# Side-chain swaps in a nanobody against a Cyclobacteriaceae four-helix bundle protein

The surface covered by the nanobody lay across several helices of its target, a four-helix bundle protein from Cyclobacteriaceae. It took in the N-terminus, the region around a loop between helices, and a face of the C-terminal helix where hydrophobic side chains lay among serines and basic residues.

Target sequence: MKNIIVEKTFEFSIKILDSYFYLQSKHHYKLAEQIVKSGTSIGANVVEAQVAQSLKDFISKLEIASKEARETDYWLSLFDREELLQPFEGYCFLKSEIGEIIKILNSIIISFKRKLKTH

Starting nanobody sequence: EVQLLESGGGEVQPGGSLRLSCAASGFALDDYSMSWYRQAPGKQREWVSYIFDTGKTFYAESVKGRFTISRDNAKNTLYLQMSSLRAEDTAVYYCATLGDEEDPQYPRLYLRYWGQGTLVTVKP

This is the structural model for those sequences.
């Protein structure tokens, strides 16, 4: 049974791909590449963390995912414009979900850092 | 040996309330993140709620404002307080936790342990 963060980051990445194609259809090619790169890297790093060989490496991979999530949140906020993502039907989902992903990632990282220090 | 035992299920009228319990043995409940899942007949299992060892909680959108996850570390027991129950809440409810995060045989973000479940039936 997969942890909720694995499922949420995968679902998020799918909608990020939709935003990428939307921005491309509006001829915003370089902006589309910015958000798709950071937005899909979140889930990719969560998947890499699952095969980490140490607790330290696991935490490190999740910290990278958290960094990518904060970058994606920044792009989503910047793209809240009529000519960019405002009319995109998935925009509200992306903006809300990235906030949840950041909170969950932070909670996971804090939890495992406590285990590292008490062991 | 890690064991999780759910209880508190039963039949309830729409709008009613139930409190589910999950008694944990073989580990300290506050050392792990804990969750509730549910499975309706013929449906896929879905996530309901999550509580981290820090006490931070998260809920599925379909249950926000109606369900509350909590724990009593002295009794080593996880709870799910359910209110404003609806027909779509009818399911077998499972508590679950992550496996040993130091064991390389298991994915670190994989829920390894869960109980046999407790049935909640919301009458039409």
């Amino acid at each position: 049974m997969k942890n909720i963060i694995v499922e949420k980051t995968f679902e998020f990445s799918i909608k990020i791909l939709d935003s990428y194609f939307y921005l491309q259809s509006k001829h915003h090619y370089k902006l589309a590449e910015q958000i798709v790169k950071s937005g899909t890297s979140i889930g990719a790093n969560v998947v890499e963390a699952q095969v980490a060989q140490s607790l330290k490496d696991f935490i490190s991979k999740l910290e990278i995912a958290s960094k990518e999530a904060r970058e994606t949140d920044y792009w989503l906020s910047l793209f809240d414009r009529e000519e960019l993502l405002q009319p995109f039907e998935g925009y509200c989902f992306l903006k809300s979900e990235i906030g949840e992903i950041i909170k969950i990632l932070n909670s996971i990282i804090i939890s495992f850092k406590r285990k590292l220090k008490t062991h | 040996e890690v064991q999780l035992l759910e209880s508190g299920g039963g039949e309830v009228q729409p709008g009613g309330s139930l409190r589910l319990s999950c008694a944990a043995s073989g580990f300290a409940l506050d050392d792990y993140s804990m969750s509730w899942y549910r499975q309706a007949p013929g449906k896929q299992r879905e996530w309901v709620s999550y509580i981290f060892d820090t006490g931070k909680t998260f809920y599925a959108e379909s249950v926000k404002g109606r369900f509350t996850i909590s724990r009593d570390n002295a009794k080593n027991t996880l709870y799910l307080q359910m209110s404003s129950l609806r027909a779509e809440d009818t399911a077998v409810y499972y508590c679950a936790t992550l496996g040993d995060e130091e064991d390389p045989q298991y994915p670190r973000l994989y829920l390894r342990y869960w109980g046999q479940g407790t049935l909640v039936t919301v009458k039409p």

Residues were numbered sequentially along each chain, not by an antibody convention. In the starting design, the binder's framework met the target's N-terminus, CDR2 lay along the helix from target Lys103 to Arg114, and CDR3 reached from target Met1 to Leu55 and Phe58. All structures and effects on binding were computed rather than measured. Each variant was compared with the reference, the best design up to that point.

## Phe52 to Thr

Swapping binder Phe52 to Thr in CDR2 was predicted to diminish binding greatly. The ring had rested against target Ser107 and Ile108, whereas the variant could not be placed reliably. A short, polar threonine probably could not cover the same patch of helix.

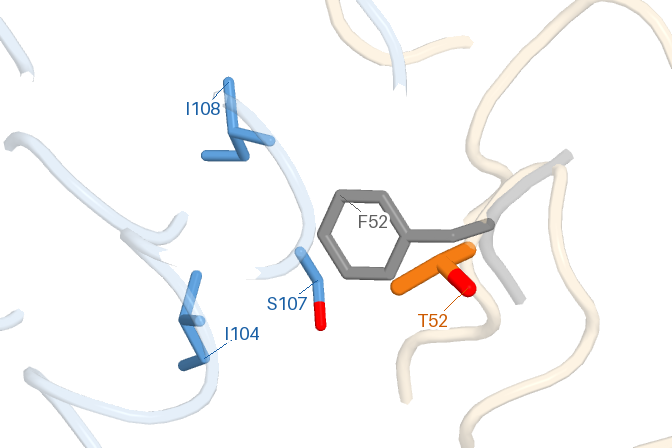
Binder Phe52 (gray) to Thr (orange), with target Ile104, Ser107 and Ile108 in blue. Here and below, any dashes link polar atoms that lie close in one sampled model; the text goes by what most predictions agree on, which may be fewer bonds.

## Phe52 to Leu

With binder Phe52 changed to Leu, predicted affinity was also far lower, and no dependable binding geometry emerged. Since leucine is hydrophobic too, the contact with target Ser107 and Ile108 seemed to require the size or flatness of the ring.

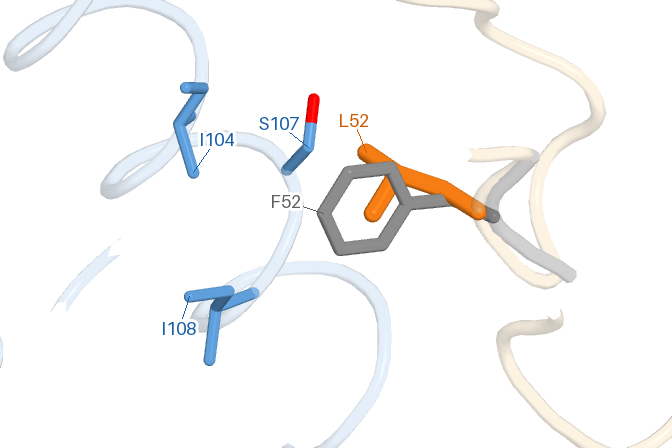
Phe52 to Leu, overlaid on the reference pose, with target Ile104, Ser107 and Ile108.

## Phe58 to Leu

The CDR2 swap of binder Phe58 to Leu reduced predicted binding. Phenylalanine had lain against target Lys103 and Ile104. Leucine may have covered their aliphatic surfaces less fully, although the variant's placement was too uncertain to show this.

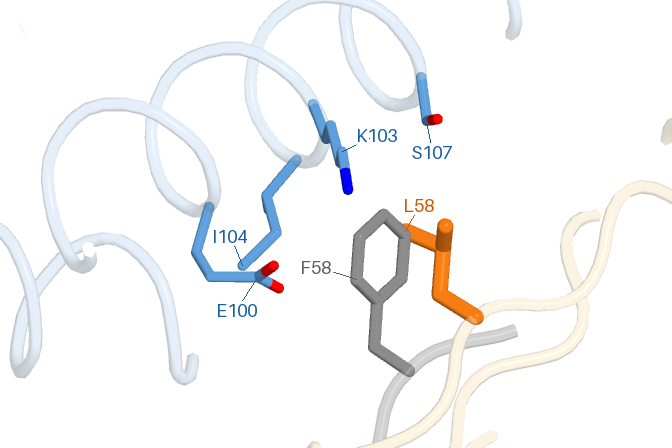
Binder Phe58 to Leu beside target Glu100, Lys103, Ile104 and Ser107.

## Glu101 to Asn

Changing binder Glu101 to Asn in CDR3 was predicted to be very harmful. The glutamate had only grazed target Phe112 and Lys115, and the variant had no reliable pose. Such marginal contacts did not explain so large a loss; an effect on loop conformation was one possibility.

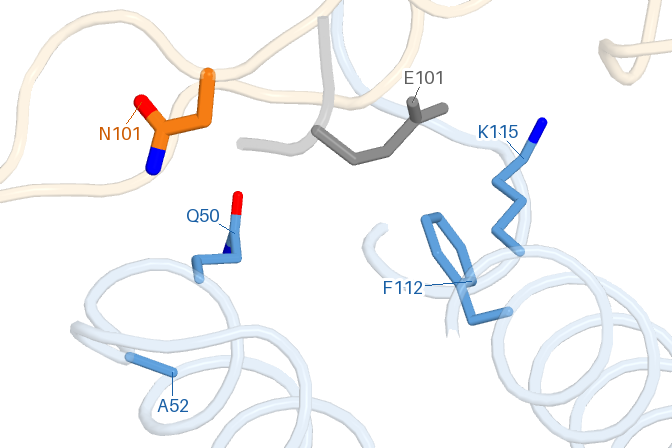
Glu101 to Asn, overlaid on the reference pose, with target Gln50, Ala52, Phe112 and Lys115.

## Asp53 to Leu

The variant taking binder Asp53 to Leu was predicted to bind much more weakly. This CDR2 aspartate had sat against target Ser111, hydrogen-bonded to it, and formed a salt bridge with Arg114. Leucine can make neither polar interaction, which plausibly explained why no convincing complex was modelled.

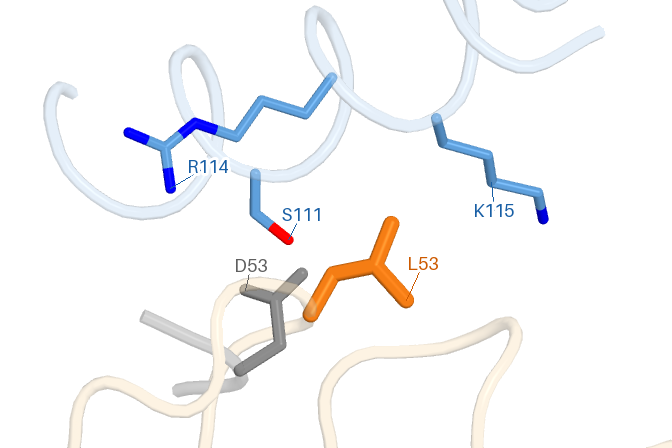
Asp53 to Leu with target Ser111, Arg114 and Lys115.

## Ser33 to Ala

Swapping binder Ser33 to Ala in CDR1 improved predicted binding. Serine had merely brushed target Ser111, and alanine made no consistent contact, so direct interactions did not account for the gain. Removing a poorly satisfied hydroxyl may have helped. This variant replaced the starting design as the reference.

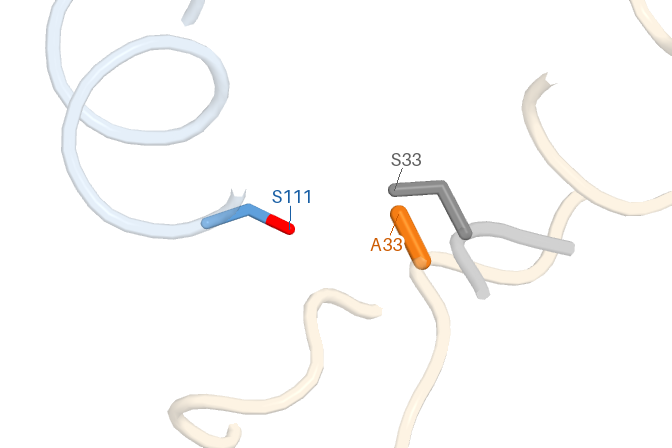
Ser33 to Ala near target Ser111.

## Tyr110 to Thr

When binder Tyr110 was changed to Thr, predicted binding was essentially unchanged. In the reference, this CDR3 tyrosine leaned on target Lys2, while threonine only skimmed Met1. The ring's contact therefore appeared dispensable, but the swap offered no advantage and was not kept.

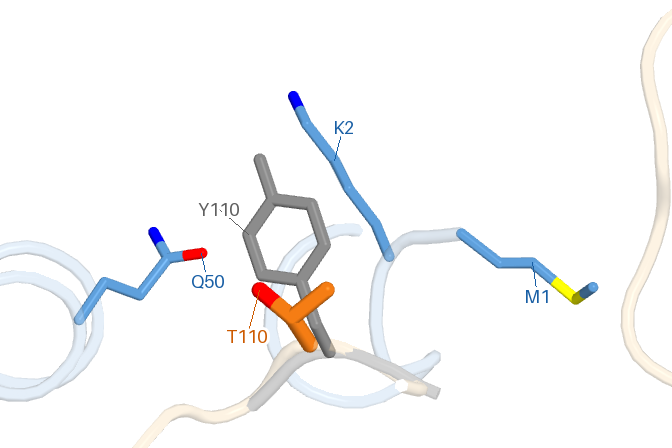
Tyr110 to Thr with target Met1, Lys2 and Gln50.

## Phe58 to Val

Changing binder Phe58 to Val sharply lowered predicted affinity. The ring had covered target Lys103, Ile104 and Ser107 in the reference, and the variant's contacts could not be assigned with confidence. Valine, shorter than leucine, presumably fell further short of spanning this surface.

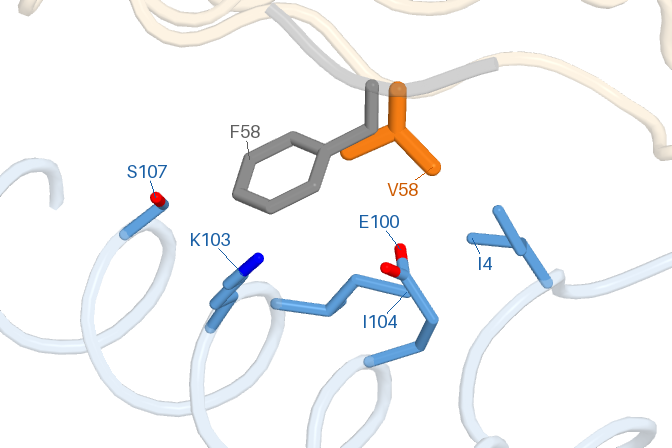
Binder Phe58 to Val with target Ile4, Glu100, Lys103, Ile104 and Ser107.

## Asp53 to Pro

The swap of binder Asp53 to Pro was predicted to diminish binding severely, and it yielded no trustworthy pose. Proline has no group to replace the hydrogen bond to target Ser111 or the salt bridge with Arg114, and its ring may also have distorted CDR2.

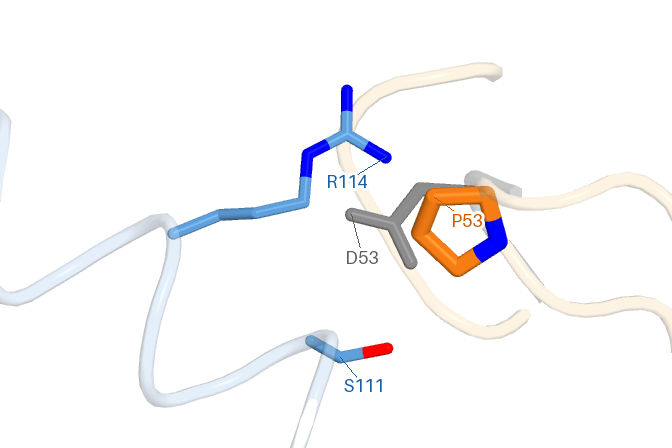
Asp53 to Pro beside target Ser111 and Arg114.

## Glu101 to Pro

With binder Glu101 changed to Pro, predicted affinity was higher. In the Ala33 reference, the glutamate lay against target Leu55, Lys115 and His119 and hydrogen-bonded to the histidine. Proline made no lasting contact itself, but the contacts around it shifted. Binder Gln105 now met target His119 and binder Pro107 met target Ser54, while binder Leu109 and Tyr110 lost touch with target Val6 and Lys2, respectively.

Both asparagine and proline removed the charge, with opposite results, so the gain more likely came from proline restraining CDR3 in a favorable shape. The swap was carried forward alongside Ala33.

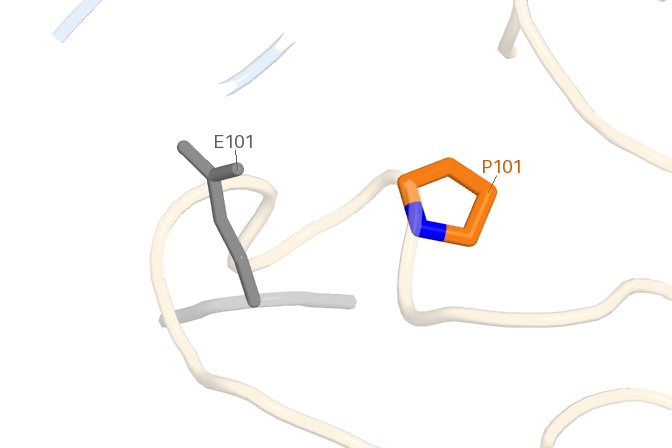
Glu101 to Pro, with the previous binder overlaid on the new pose and no target residue close enough to be drawn.

## Asp53 to Gly

Swapping binder Asp53 to Gly greatly reduced predicted binding. The hydrogen bond and packing with target Ser111 disappeared, and only a faint contact remained in place of the salt bridge to Arg114. Because glycine adds no bulk, this pointed to the missing carboxylate as a weakness shared with the leucine and proline variants.

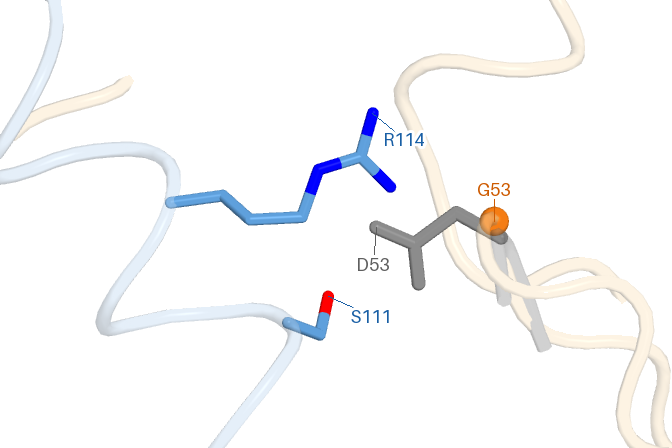
Asp53 to Gly with target Ser111 and Arg114.

## Leu98 to Arg

The CDR3 swap of binder Leu98 to Arg was predicted to be highly harmful. Leucine had nestled against target Ile108 and Phe112, whereas the variant found no well-defined position. A long, charged side chain was probably costly to bury against these hydrophobic residues.

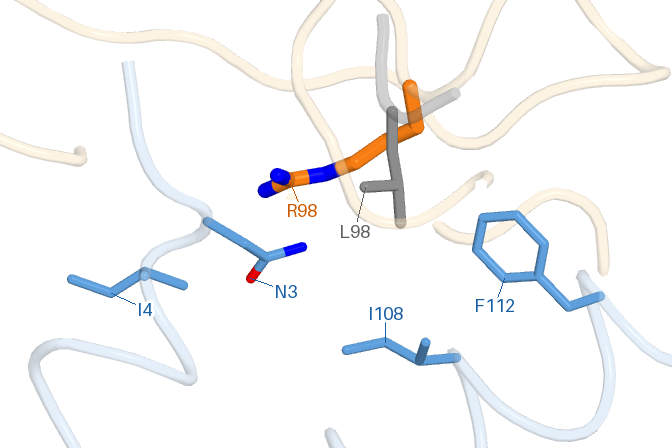
Leu98 to Arg, overlaid on the reference pose, with target Asn3, Ile4, Ile108 and Phe112.

## Asp53 to Glu

Changing binder Asp53 to Glu was predicted to boost binding. Glutamate preserved the hydrogen bond and close contact with target Ser111, lay alongside Arg114, and formed its salt bridge with Lys115 instead. Binder Tyr110 also gained a contact with target Met1. The extra methylene apparently added packing while keeping the carboxylate within reach of a basic partner. This variant became the reference.

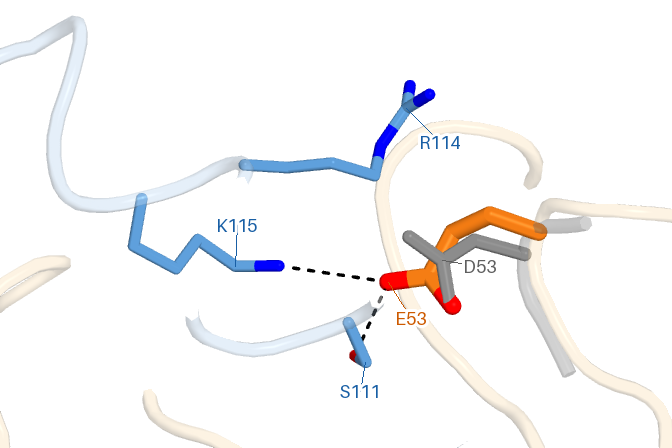
Asp53 to Glu with target Ser111, Arg114 and Lys115.

## Leu111 to Phe

After binder Leu111 was swapped to Phe in CDR3, the nanobody was predicted to bind more weakly. The main-chain hydrogen bond with target Met1 survived, but the side chain now rested on target Asn3 rather than Met1, and binder Tyr110 lost its Met1 contact too. Leucine seemed the better shape for enclosing the methionine, and it was retained.

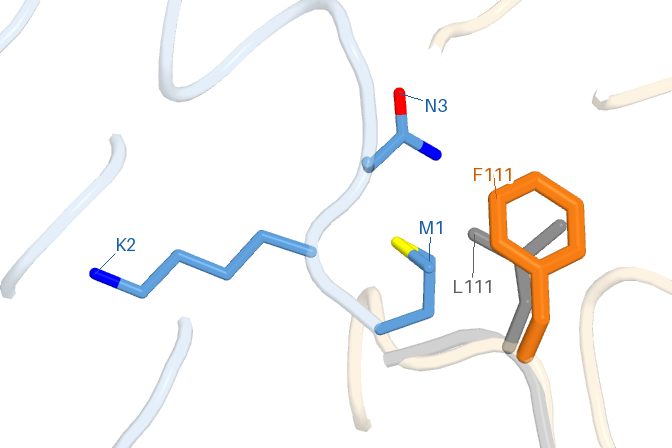
Leu111 to Phe beside target Met1, Lys2 and Asn3.

## Leu109 to Trp

The swap of binder Leu109 to Trp left predicted affinity far lower. This CDR3 leucine had fitted among target Asn3, Ile5, Phe58 and Ile108, where distant parts of the target chain converged. The variant could not be positioned with confidence, perhaps because the indole was too large for that space.

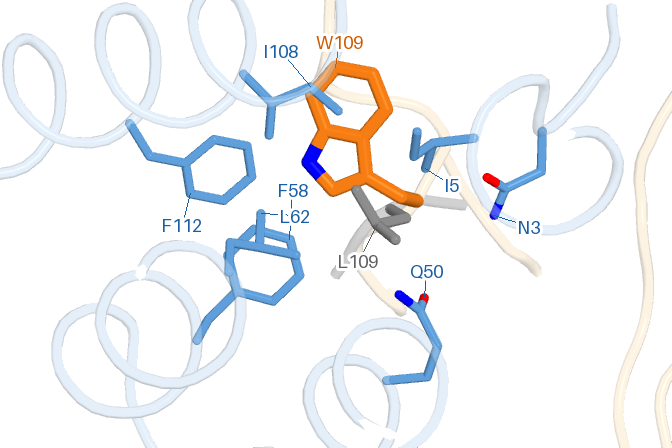
Leu109 to Trp among target Asn3, Ile5, Gln50, Phe58, Leu62, Ile108 and Phe112.

## Phe58 to Gln

Changing binder Phe58 to Gln strongly reduced predicted binding. The ring had contacted target Lys103 and Ile104, and the variant's arrangement on the target was uncertain. A polar amide was probably a poor substitute for a broad nonpolar face, so the reference stayed as it was.

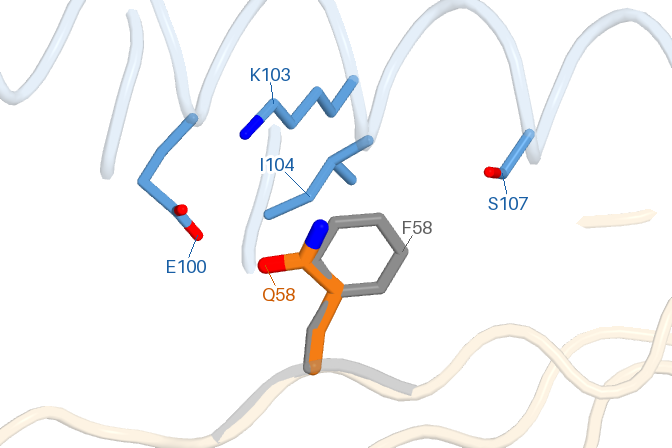
Binder Phe58 to Gln, overlaid on the reference pose, with target Glu100, Lys103, Ile104 and Ser107.

## Ser33 to Ala, Asp53 to Glu and Glu101 to Pro together

The best design overall carried these three swaps. It was predicted to bind far more tightly than the starting nanobody, and its interface was modelled with confidence.

Final sequence: EVQLLESGGGEVQPGGSLRLSCAASGFALDDYAMSWYRQAPGKQREWVSYIFETGKTFYAESVKGRFTISRDNAKNTLYLQMSSLRAEDTAVYYCATLGDPEDPQYPRLYLRYWGQGTLVTVKP

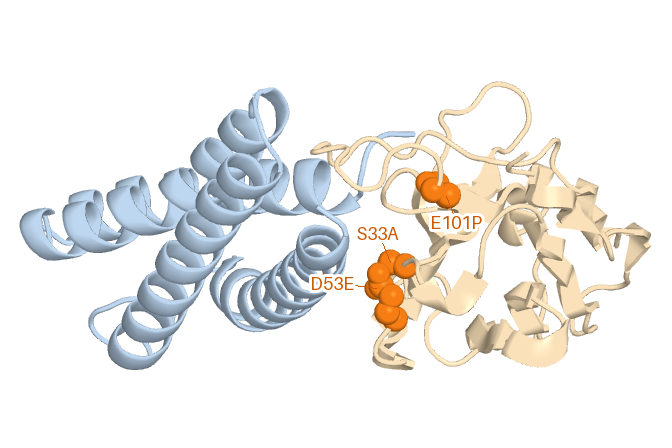
The final complex, with the target pale blue, the binder pale orange, and the side chains of binder Ala33, Glu53 and Pro101 as orange spheres.

Along the target's C-terminal helix, the predictions favored aromatic rings and an acid. Binder Phe52 covered target Ser107 and Ile108, and binder Phe58 covered target Lys103 and Ile104; every smaller aliphatic or polar replacement tried did worse. Binder position 53 called for a carboxylate, preferably glutamate, facing target Ser111, Arg114 and Lys115.

In CDR3, the predictions favored leucines: binder Leu98 against target Ile108 and Phe112, binder Leu109 between the helices, and binder Leu111 against target Met1. That methionine was also surrounded by the binder's framework residues Tyr37, Arg45 and Trp114, which were not varied. Away from steady contact, alanine was preferred at binder position 33 and proline at 101, while 110 tolerated threonine. The changes to avoid in the binder, on these predictions, were losing either CDR2 phenylalanine, removing the acid at 53, placing arginine at 98 or asparagine at 101, and putting bulky aromatics at 109 or 111.